The starting design was an antibody Fv that sat across a helical face and the adjoining strands of its target, a RelE/ParE family toxin from a type II toxin-antitoxin system of Pseudomonadota.

Target sequence: MSRLIWSPQALLDVQRLYRFLASKNIDAAKRAVKSIRQGVKVLGQQPGVGRPVEDMEPEYREWLIDFGDSGYVAMYRIDGADVVILAVRHQREVGY

Starting design: VH: EVQLVQSGPELKKPGASVKVSCKASGYTLTDFAINWVRQAPGQGLEWMGWIFHLLEILTYADDFKGRFVFSLDTSVSTAYLQISSLKAEDTAVYYCERGFGFDNWGQGTLVTVSS VL: DIQVTQSPSSLSASVGDRVTITCITSTDKHSIFNWYQQKPGKVPKLLISGATNLQPGVPSRFSGSGSGTDFTLTISSLQPEDVATYYCLQYYPNLVTFGQGTKVEIK

A model of the two together, with the target as the first chain:
């Protein structure tokens, strides 16, 4: 069981994503953050489930989190006993 | 427009408890992390930890595990710091701060612990 | 584990002097680096975020530089209103660390 750690950038990303959606629908924004929170919990149990990130070291991975008809992508790093969430984006955003 | 208004100064004896409040206005309290920062008289800033409701995160710095408890009451848009079993070395100004690159500090709450 | 060493602990300079304050950190990975100003009797104020990003309303004489483990706050021409204690801060996953502070005074 790996410890799940949020990087500062990942926290800022979740705040940004929440604020964007909350300006349109606060209940949807709350559900989106809940989906992100729940969706990354599996990474503590199974750090290897994410896909490799192109042009990065093997310990860097991406994990897809479904939300409605779209979703979010969490980039994370496997760091020994830790899984560090490095960034979160909406799947329609370009890059991190 | 964004404001963090803290409760007034406290004078306590060793062994007592104190609860410092931090009322947020101008934004939704749970949308951002709240840091707690201590500054003993004549000393520097010391991070105590933070609470972030959106991600259900509650973190205490090592020196603040045990007697220090952070909480939120969303119904009154207020964050709390509770300190139990007060010691003389807990004498300090305690700040709440809306963290992660925002410049929104409460005005500070002086807690004095003296016998 | 994570250490931030700020220097000098105090300095005294004349109006118009260039002042530099340095912070050295024990790690450069996945962190955010900020500078704060605290005037006597006041709450801390964010000056620079992300090592280089000057905050709105902060005079242009303030600048931040550095990367990796070495970071510098520069005041290009010290003014009387800049008398304050300056703190660097490193946000690292699950840990936030302030530097010890640099007290800036006018000669």
């Amino acid at each position: 069981m790996s410890r799940l750690i949020w990087s500062p950038q990942a926290l800022l990303d979740v705040q940004r994503l929440y604020r964007f959606l909350a300006s349109k629908n606060i209940d949807a924004a709350k559900r989106a953050v809940k989906s992100i929170r729940q969706g990354v919990k599996v990474l503590g149990q199974q750090p290897g489930v994410g896909r490799p990130v192109e042009d990065m070291e093997p310990e860097y991975r991406e994990w897809l989190i479904d939300f409605g008809d779209s979703g979010y992508v969490a980039m994370y790093r496997i760091d020994g006993a830790d899984v560090v969430i490095l960034a979160v984006r909406h799947q329609r955003e370009v890059g991190y | 427009e964004v404001q963090l208004v803290q409760s007034g100064p406290e004078l306590k004896k060793p062994g007592a408890s104190v609860k410092v409040s931090c009322k947020a206005s101008g934004y939704t309290l749970t949308d951002f992390a709240i840091n707690w920062v201590r500054q003993a008289p004549g000393q520097g800033l010391e991070w105590m930890g933070w609470i972030f409701h959106l991600l259900e995160i509650l973190t205490y710095a090592d020196d603040f595990k045990g007697r220090f408890v952070f909480s939120l009451d969303t119904s009154v848009s207020t964050a709390y710091l509770q300190i139990s079993s007060l010691k003389a070395e807990d004498t300090a100004v305690y700040y709440c701060e809306r963290g992660f690159g925002f410049d929104n500090w409460g005005q500070g709450t002086l807690v004095t612990v003296s016998s | 584990d994570i250490q931030v060493t700020q220097s000098p602990s105090s300095l005294s300079a004349s109006v118009g002097d260039r002042v530099t304050i340095t912070c050295i950190t024990s790690t450069d990975k996945h962190s955010i680096f900020n500078w704060y100003q605290q005037k006597p009797g006041k709450v801390p104020k964010l000056l620079i975020s992300g090592a280089t990003n000057l905050q709105p309303g902060v005079p242009s004489r303030f600048s931040g530089s550095g990367s990796g483990t070495d970071f510098t706050l520069t005041i290009s021409s010290l003014q009387p209103e800049d008398v304050a204690t300056y703190y660097c801060l490193q946000y690292y996953p699950n840990l936030v660390t302030f530097g010890q502070g640099t007290k800036v005074e006018i000669k």

All structures and outcomes here were computed predictions about the interface, not measurements. Binder residues carry H: (heavy) or L: (light) and are numbered sequentially along each chain; target residues have no prefix.

CDR-H2 laid H:W50 and H:F52 against L11, H:L54 against Y18, H:L55 against W6 and V14, and H:I57 against W6. H:F100 of CDR-H3 covered L11 and L12, while H:D31 and H:E56 formed salt bridges with R19 and R37, respectively. The light chain surrounded P8 and reached the strands. Each design was made from the template, the best design up to that point.

Design 1, H:F100V, matched the template in predicted binding. Valine kept the contacts with L11 and L12, suggesting that these leucines did not require an aromatic partner. The H:D31 salt bridge to R19 disappeared without evident net cost. The mutation was not kept.

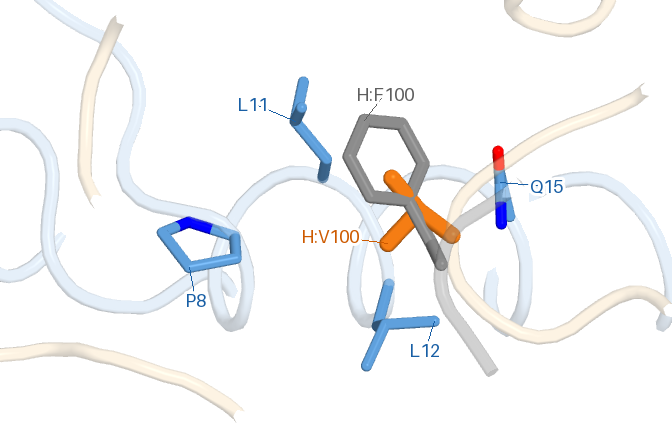
H:F100V beside P8, L11, L12 and Q15, with the old side chain gray, the new one orange and target residues blue. Each close-up shows one of several predicted models, with close polar atoms joined by dashes; some don't hold up in repeat predictions, and the text doesn't count them.

Modelling of design 2, L:H30W, suggested essentially unchanged binding. The CDR-L1 histidine had touched Y60 and L86 and hydrogen-bonded to R77; tryptophan lay across R77, D79, V84 and L86. Elsewhere, H:F100 gained Q15 and L:P93 lost V84. Broader packing may have offset the lost hydrogen bond, and histidine stayed.

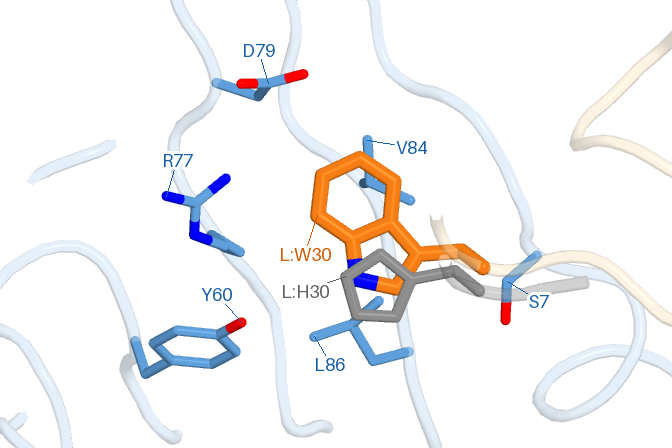
L:H30W with S7, Y60, R77, D79, V84 and L86.

Design 3, the H:E56D form, was predicted to grip the target about as tightly as the template. The shorter acid still rested against R37 but lost the salt bridge, and L:H30 lost its hydrogen bond to R77. Neither interaction therefore appeared decisive. Glutamate was retained.

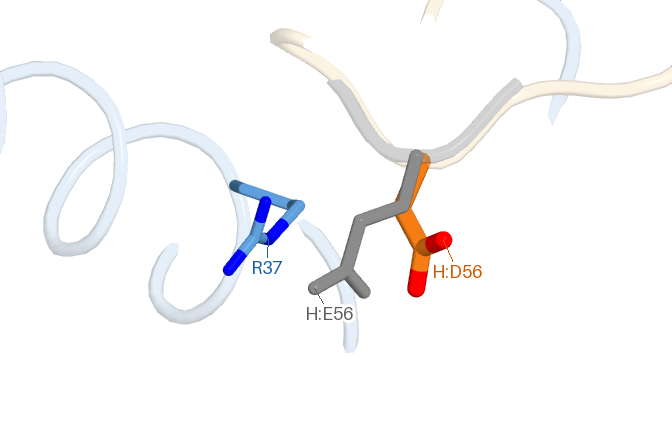
H:E56D next to R37.

With H:L54E in place, design 4 was predicted to bind far more weakly than the template. Leucine had leaned on Y18 while its backbone hydrogen-bonded to R37. The variant could not be placed reliably, leaving its contacts unknown, but burying a carboxylate at a nonpolar contact was plausibly costly. It was discarded.

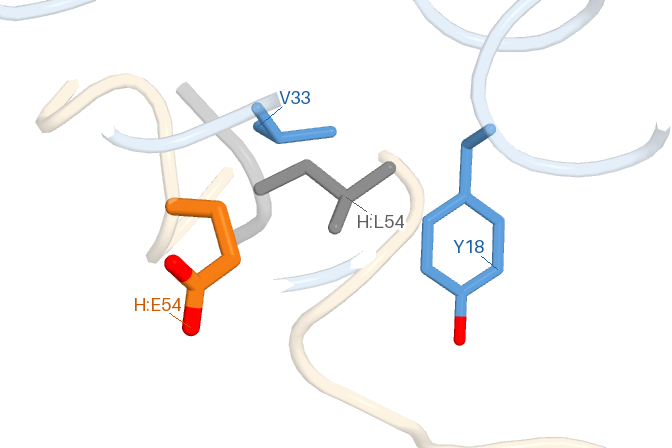
H:L54E with Y18 and V33.

Design 5, combining H:L55W and L:Y92F, was modelled as a much weaker binder and was dropped. H:L55 had fitted against W6 and V14, whereas L:Y92 in CDR-L3 had only grazed P8. No dependable binding arrangement emerged. Crowding by the large indole was a reasonable explanation, although neither mutation was tested alone.

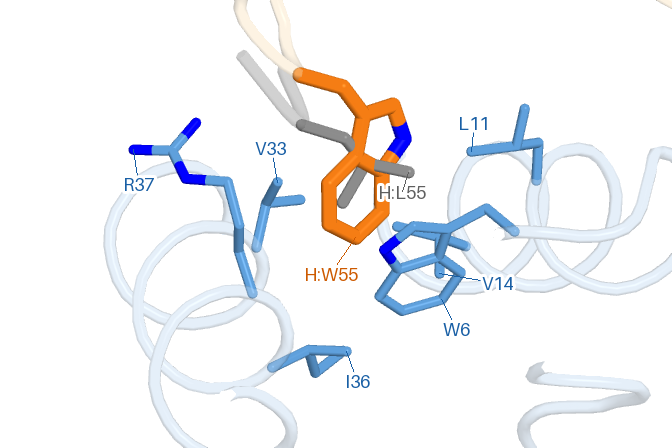
H:L55W among W6, L11, V14, V33, I36 and R37.

Design 6, with H:F32D and H:L54V, was a weaker predicted hit than the template and was set aside. In CDR-H1, aspartate exchanged the ring's contact with Q15 for a salt bridge to R19, while H:D31 lost its own bridge and the positive H:R98 came close to R19. Valine touched Y18 and V33 but lacked the backbone hydrogen bond to R37. Either charge repulsion or the lost interactions could have contributed.

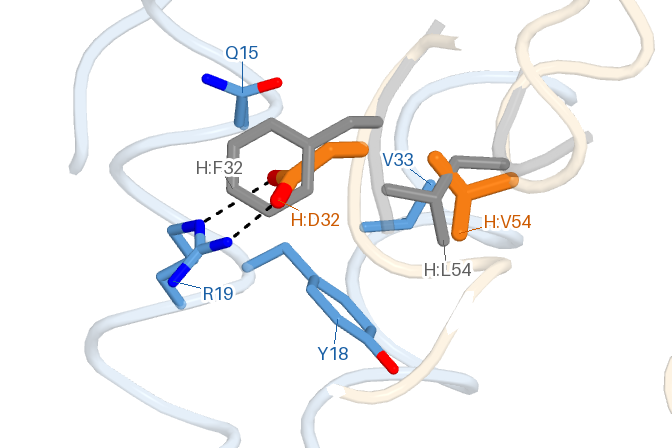
H:F32D and H:L54V with Q15, Y18, R19 and V33.

Design 7, carrying L:Y92S and L:N94H, outperformed the template in predicted binding and replaced it. Serine, like tyrosine, only skimmed P8. Asparagine had rested on I5, whereas histidine lightly brushed R3, I5, D79, D82 and V84. Elsewhere, H:F100 gained P8, L:I32 gained L12, and H:D31 lost its bridge to R19. The direct contacts did not explain the improvement; a small resettling of the interface was possible, and neither mutation could be credited alone.

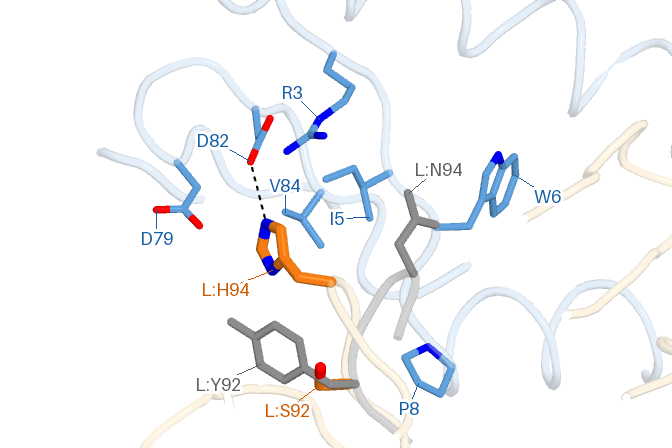
L:Y92S and L:N94H with R3, I5, W6, P8, D79, D82 and V84.

Modelling of design 8, H:L55Y with H:I57D, suggested far poorer binding, and both mutations were rejected. The original aliphatic residues had shared W6, and the variant found no trustworthy placement. Extra bulk at H:55 would fit the earlier tryptophan result, but a charge beside W6 could equally have been responsible.

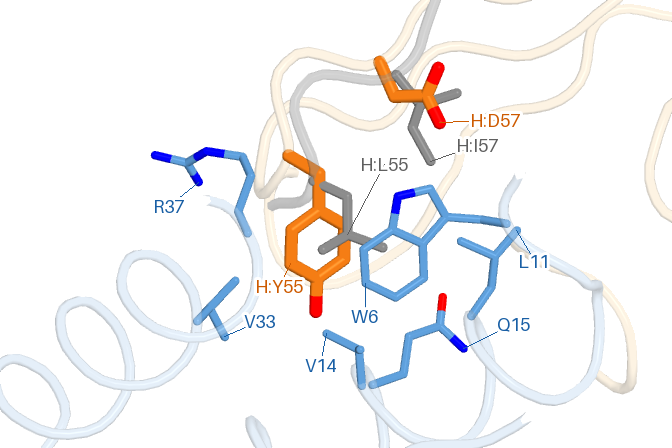
H:L55Y and H:I57D laid onto the template's pose, with W6, L11, V14, Q15, V33 and R37.

Design 9, the H:F32Y form, was expected to hold the target about as tightly as the template. Phenylalanine there contacted Q15 and R19; tyrosine lay against R19 and hydrogen-bonded to it. The new bond perhaps only compensated for reduced contact with Q15, and phenylalanine remained.

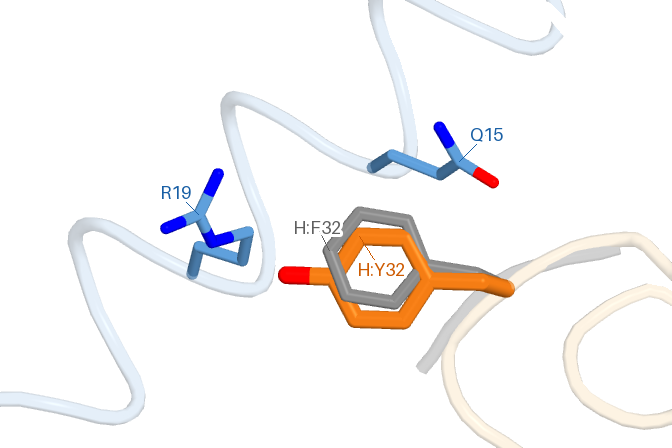
H:F32Y beside Q15 and R19.

With L:Y91V in place, the computed binding of design 10 was about the same as the template's. Both side chains met P8 from CDR-L3, so a small nonpolar group seemed sufficient against the proline ring. The template was unchanged.

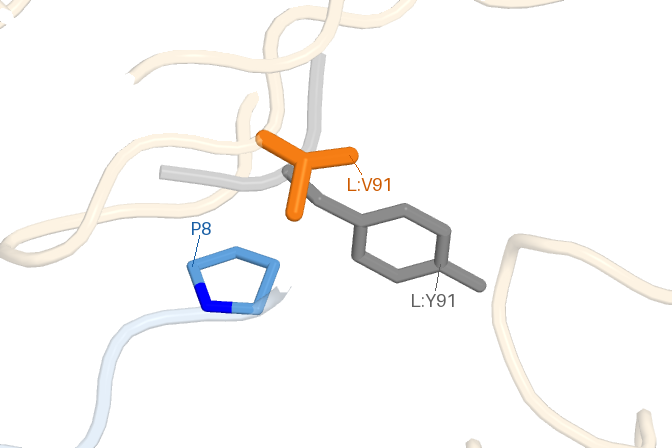
L:Y91V next to P8.

Design 11, the H:D31Y variant, was seemingly a weaker binder in the modelled complex and was not adopted. In the template, aspartate touched Y18 and hydrogen-bonded to it. Tyrosine reached Y18 and K30 without that bond, while H:L54 lost Y18 and L:I32 lost L12. The ring may have displaced H:L54 from their shared partner.

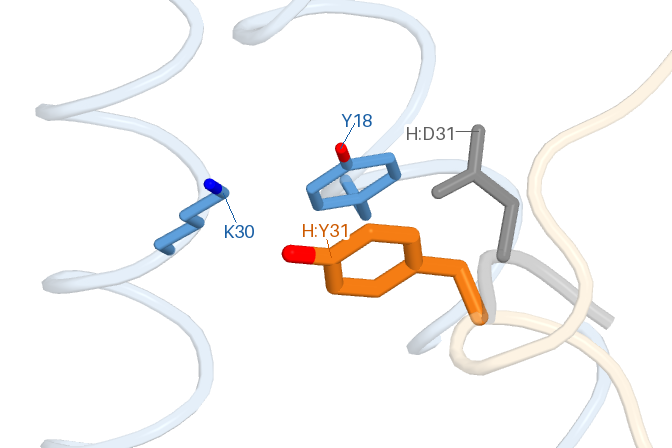
H:D31Y with Y18 and K30.

Design 12, with L:K29V, was a far weaker predicted hit, so lysine stayed. It had only lightly touched Y60 and R77, and valine made no persistent target contact. However, neighbouring L:H30 lost its packing against Y60 and L86, and H:D31 lost its hydrogen bond to Y18. The β-branched valine may have reshaped CDR-L1 and shifted the whole Fv.

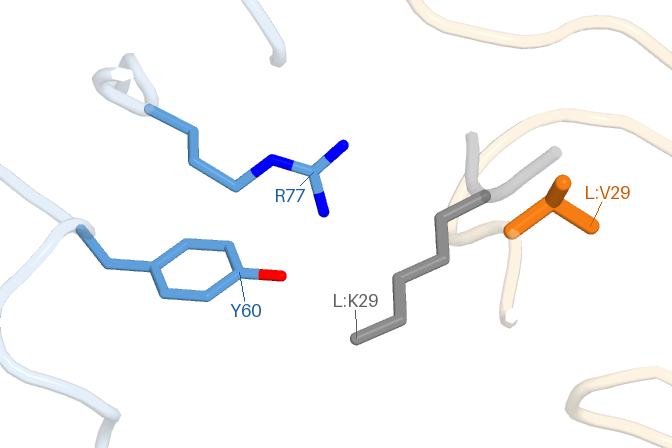
L:K29V with Y60 and R77.

Design 13, pairing H:D31Y with H:F52A, underperformed the template in the predictions and was dropped. Tyrosine again met Y18 and K30, with the same losses at H:L54 and L:I32. Alanine gave up the phenylalanine's contacts with L11 and Q15, although H:L55 gained L11 and L:H94 gained D82. Because H:D31Y was unfavorable alone, the cost of removing the H:F52 ring remained uncertain.

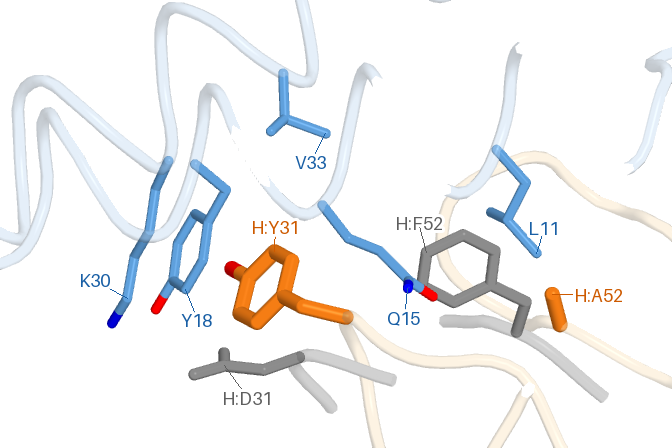
H:D31Y and H:F52A with L11, Q15, Y18, K30 and V33.

Modelling of design 14, H:D31E, suggested better binding, and it became the template. Glutamate stayed against Y18 but traded the hydrogen bond for a salt bridge to R19. Its extra methylene probably let it engage both residues without the bulk of a ring. The gain came despite loss of the H:A33 backbone hydrogen bond to Q15 and the L:I32 contact with L12.

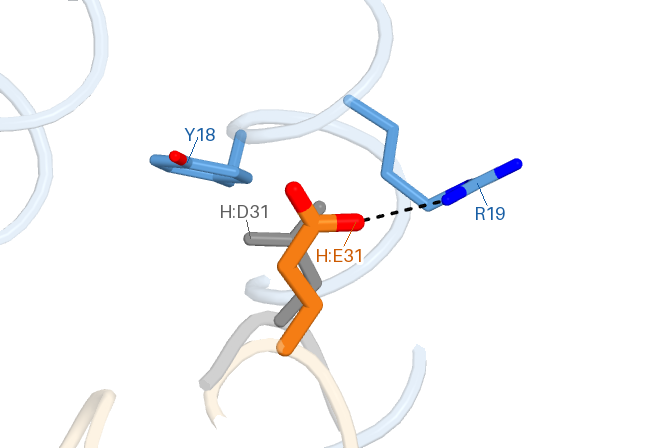
H:D31E beside Y18 and R19.

Design 15, the H:F100L form, was predicted to grip the target more tightly and was carried forward. In this template phenylalanine rested only on L12, whereas leucine reached P8, L11 and L12. H:E31 also gained a backbone hydrogen bond to Q15 and H:L55 gained L11, while H:F52 lost Q15. Leucine may have fitted this aliphatic patch better than a flat ring or the shorter valine, though valine was tested in an earlier template.

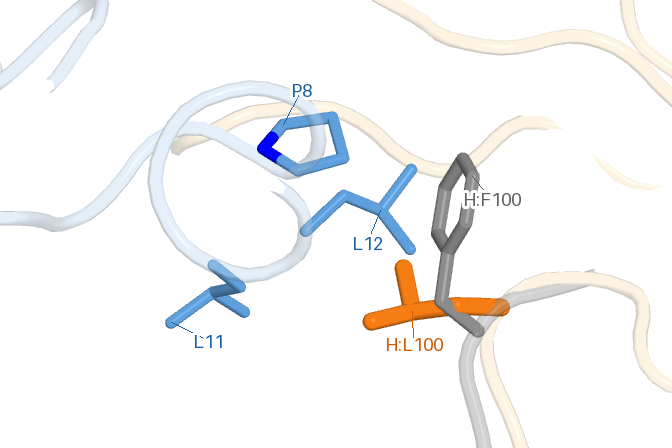
H:F100L with P8, L11 and L12.

Design 15 was the best overall. It carried H:D31E, H:F100L, L:Y92S and L:N94H, had a confidently modelled interface, and was predicted to bind far better than the starting design.

Final design: VH: EVQLVQSGPELKKPGASVKVSCKASGYTLTEFAINWVRQAPGQGLEWMGWIFHLLEILTYADDFKGRFVFSLDTSVSTAYLQISSLKAEDTAVYYCERGLGFDNWGQGTLVTVSS VL: DIQVTQSPSSLSASVGDRVTITCITSTDKHSIFNWYQQKPGKVPKLLISGATNLQPGVPSRFSGSGSGTDFTLTISSLQPEDVATYYCLQYSPHLVTFGQGTKVEIK

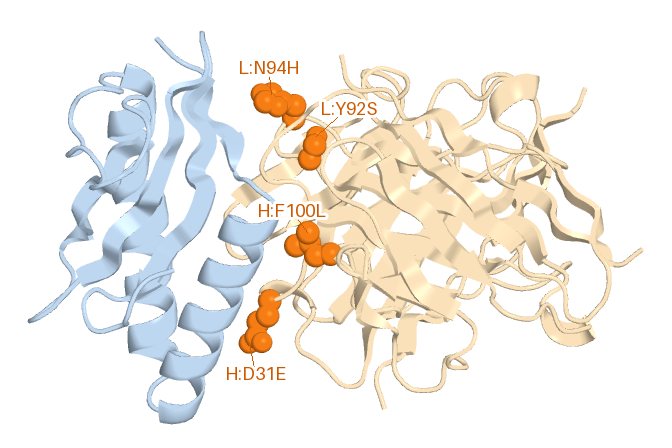
The whole final complex, with the target pale blue, the binder pale orange and side chains that differ from the start as orange spheres.

Taken together, the predictions favored a closely fitted nonpolar core over W6, P8, L11, L12, V14 and Y18. Leucines at H:54, H:55 and H:100 supplied it together with H:I57, with aromatic H:W50 and H:F52 against L11. Around this core they favored glutamate at H:31 to span Y18 and R19, retention of L:K29, and the pair L:S92 and L:H94, whose histidine finally touched I5 and hydrogen-bonded to D82. They tolerated phenylalanine or tyrosine at H:32, either acid at H:56, histidine or tryptophan at L:30, and tyrosine or valine at L:91. They disfavored an acid at H:54, tyrosine at H:31 and valine at L:29. On the evidence of paired mutations only, they also argued against large aromatics at H:55, valine at H:54, and aspartate at H:32 or H:57.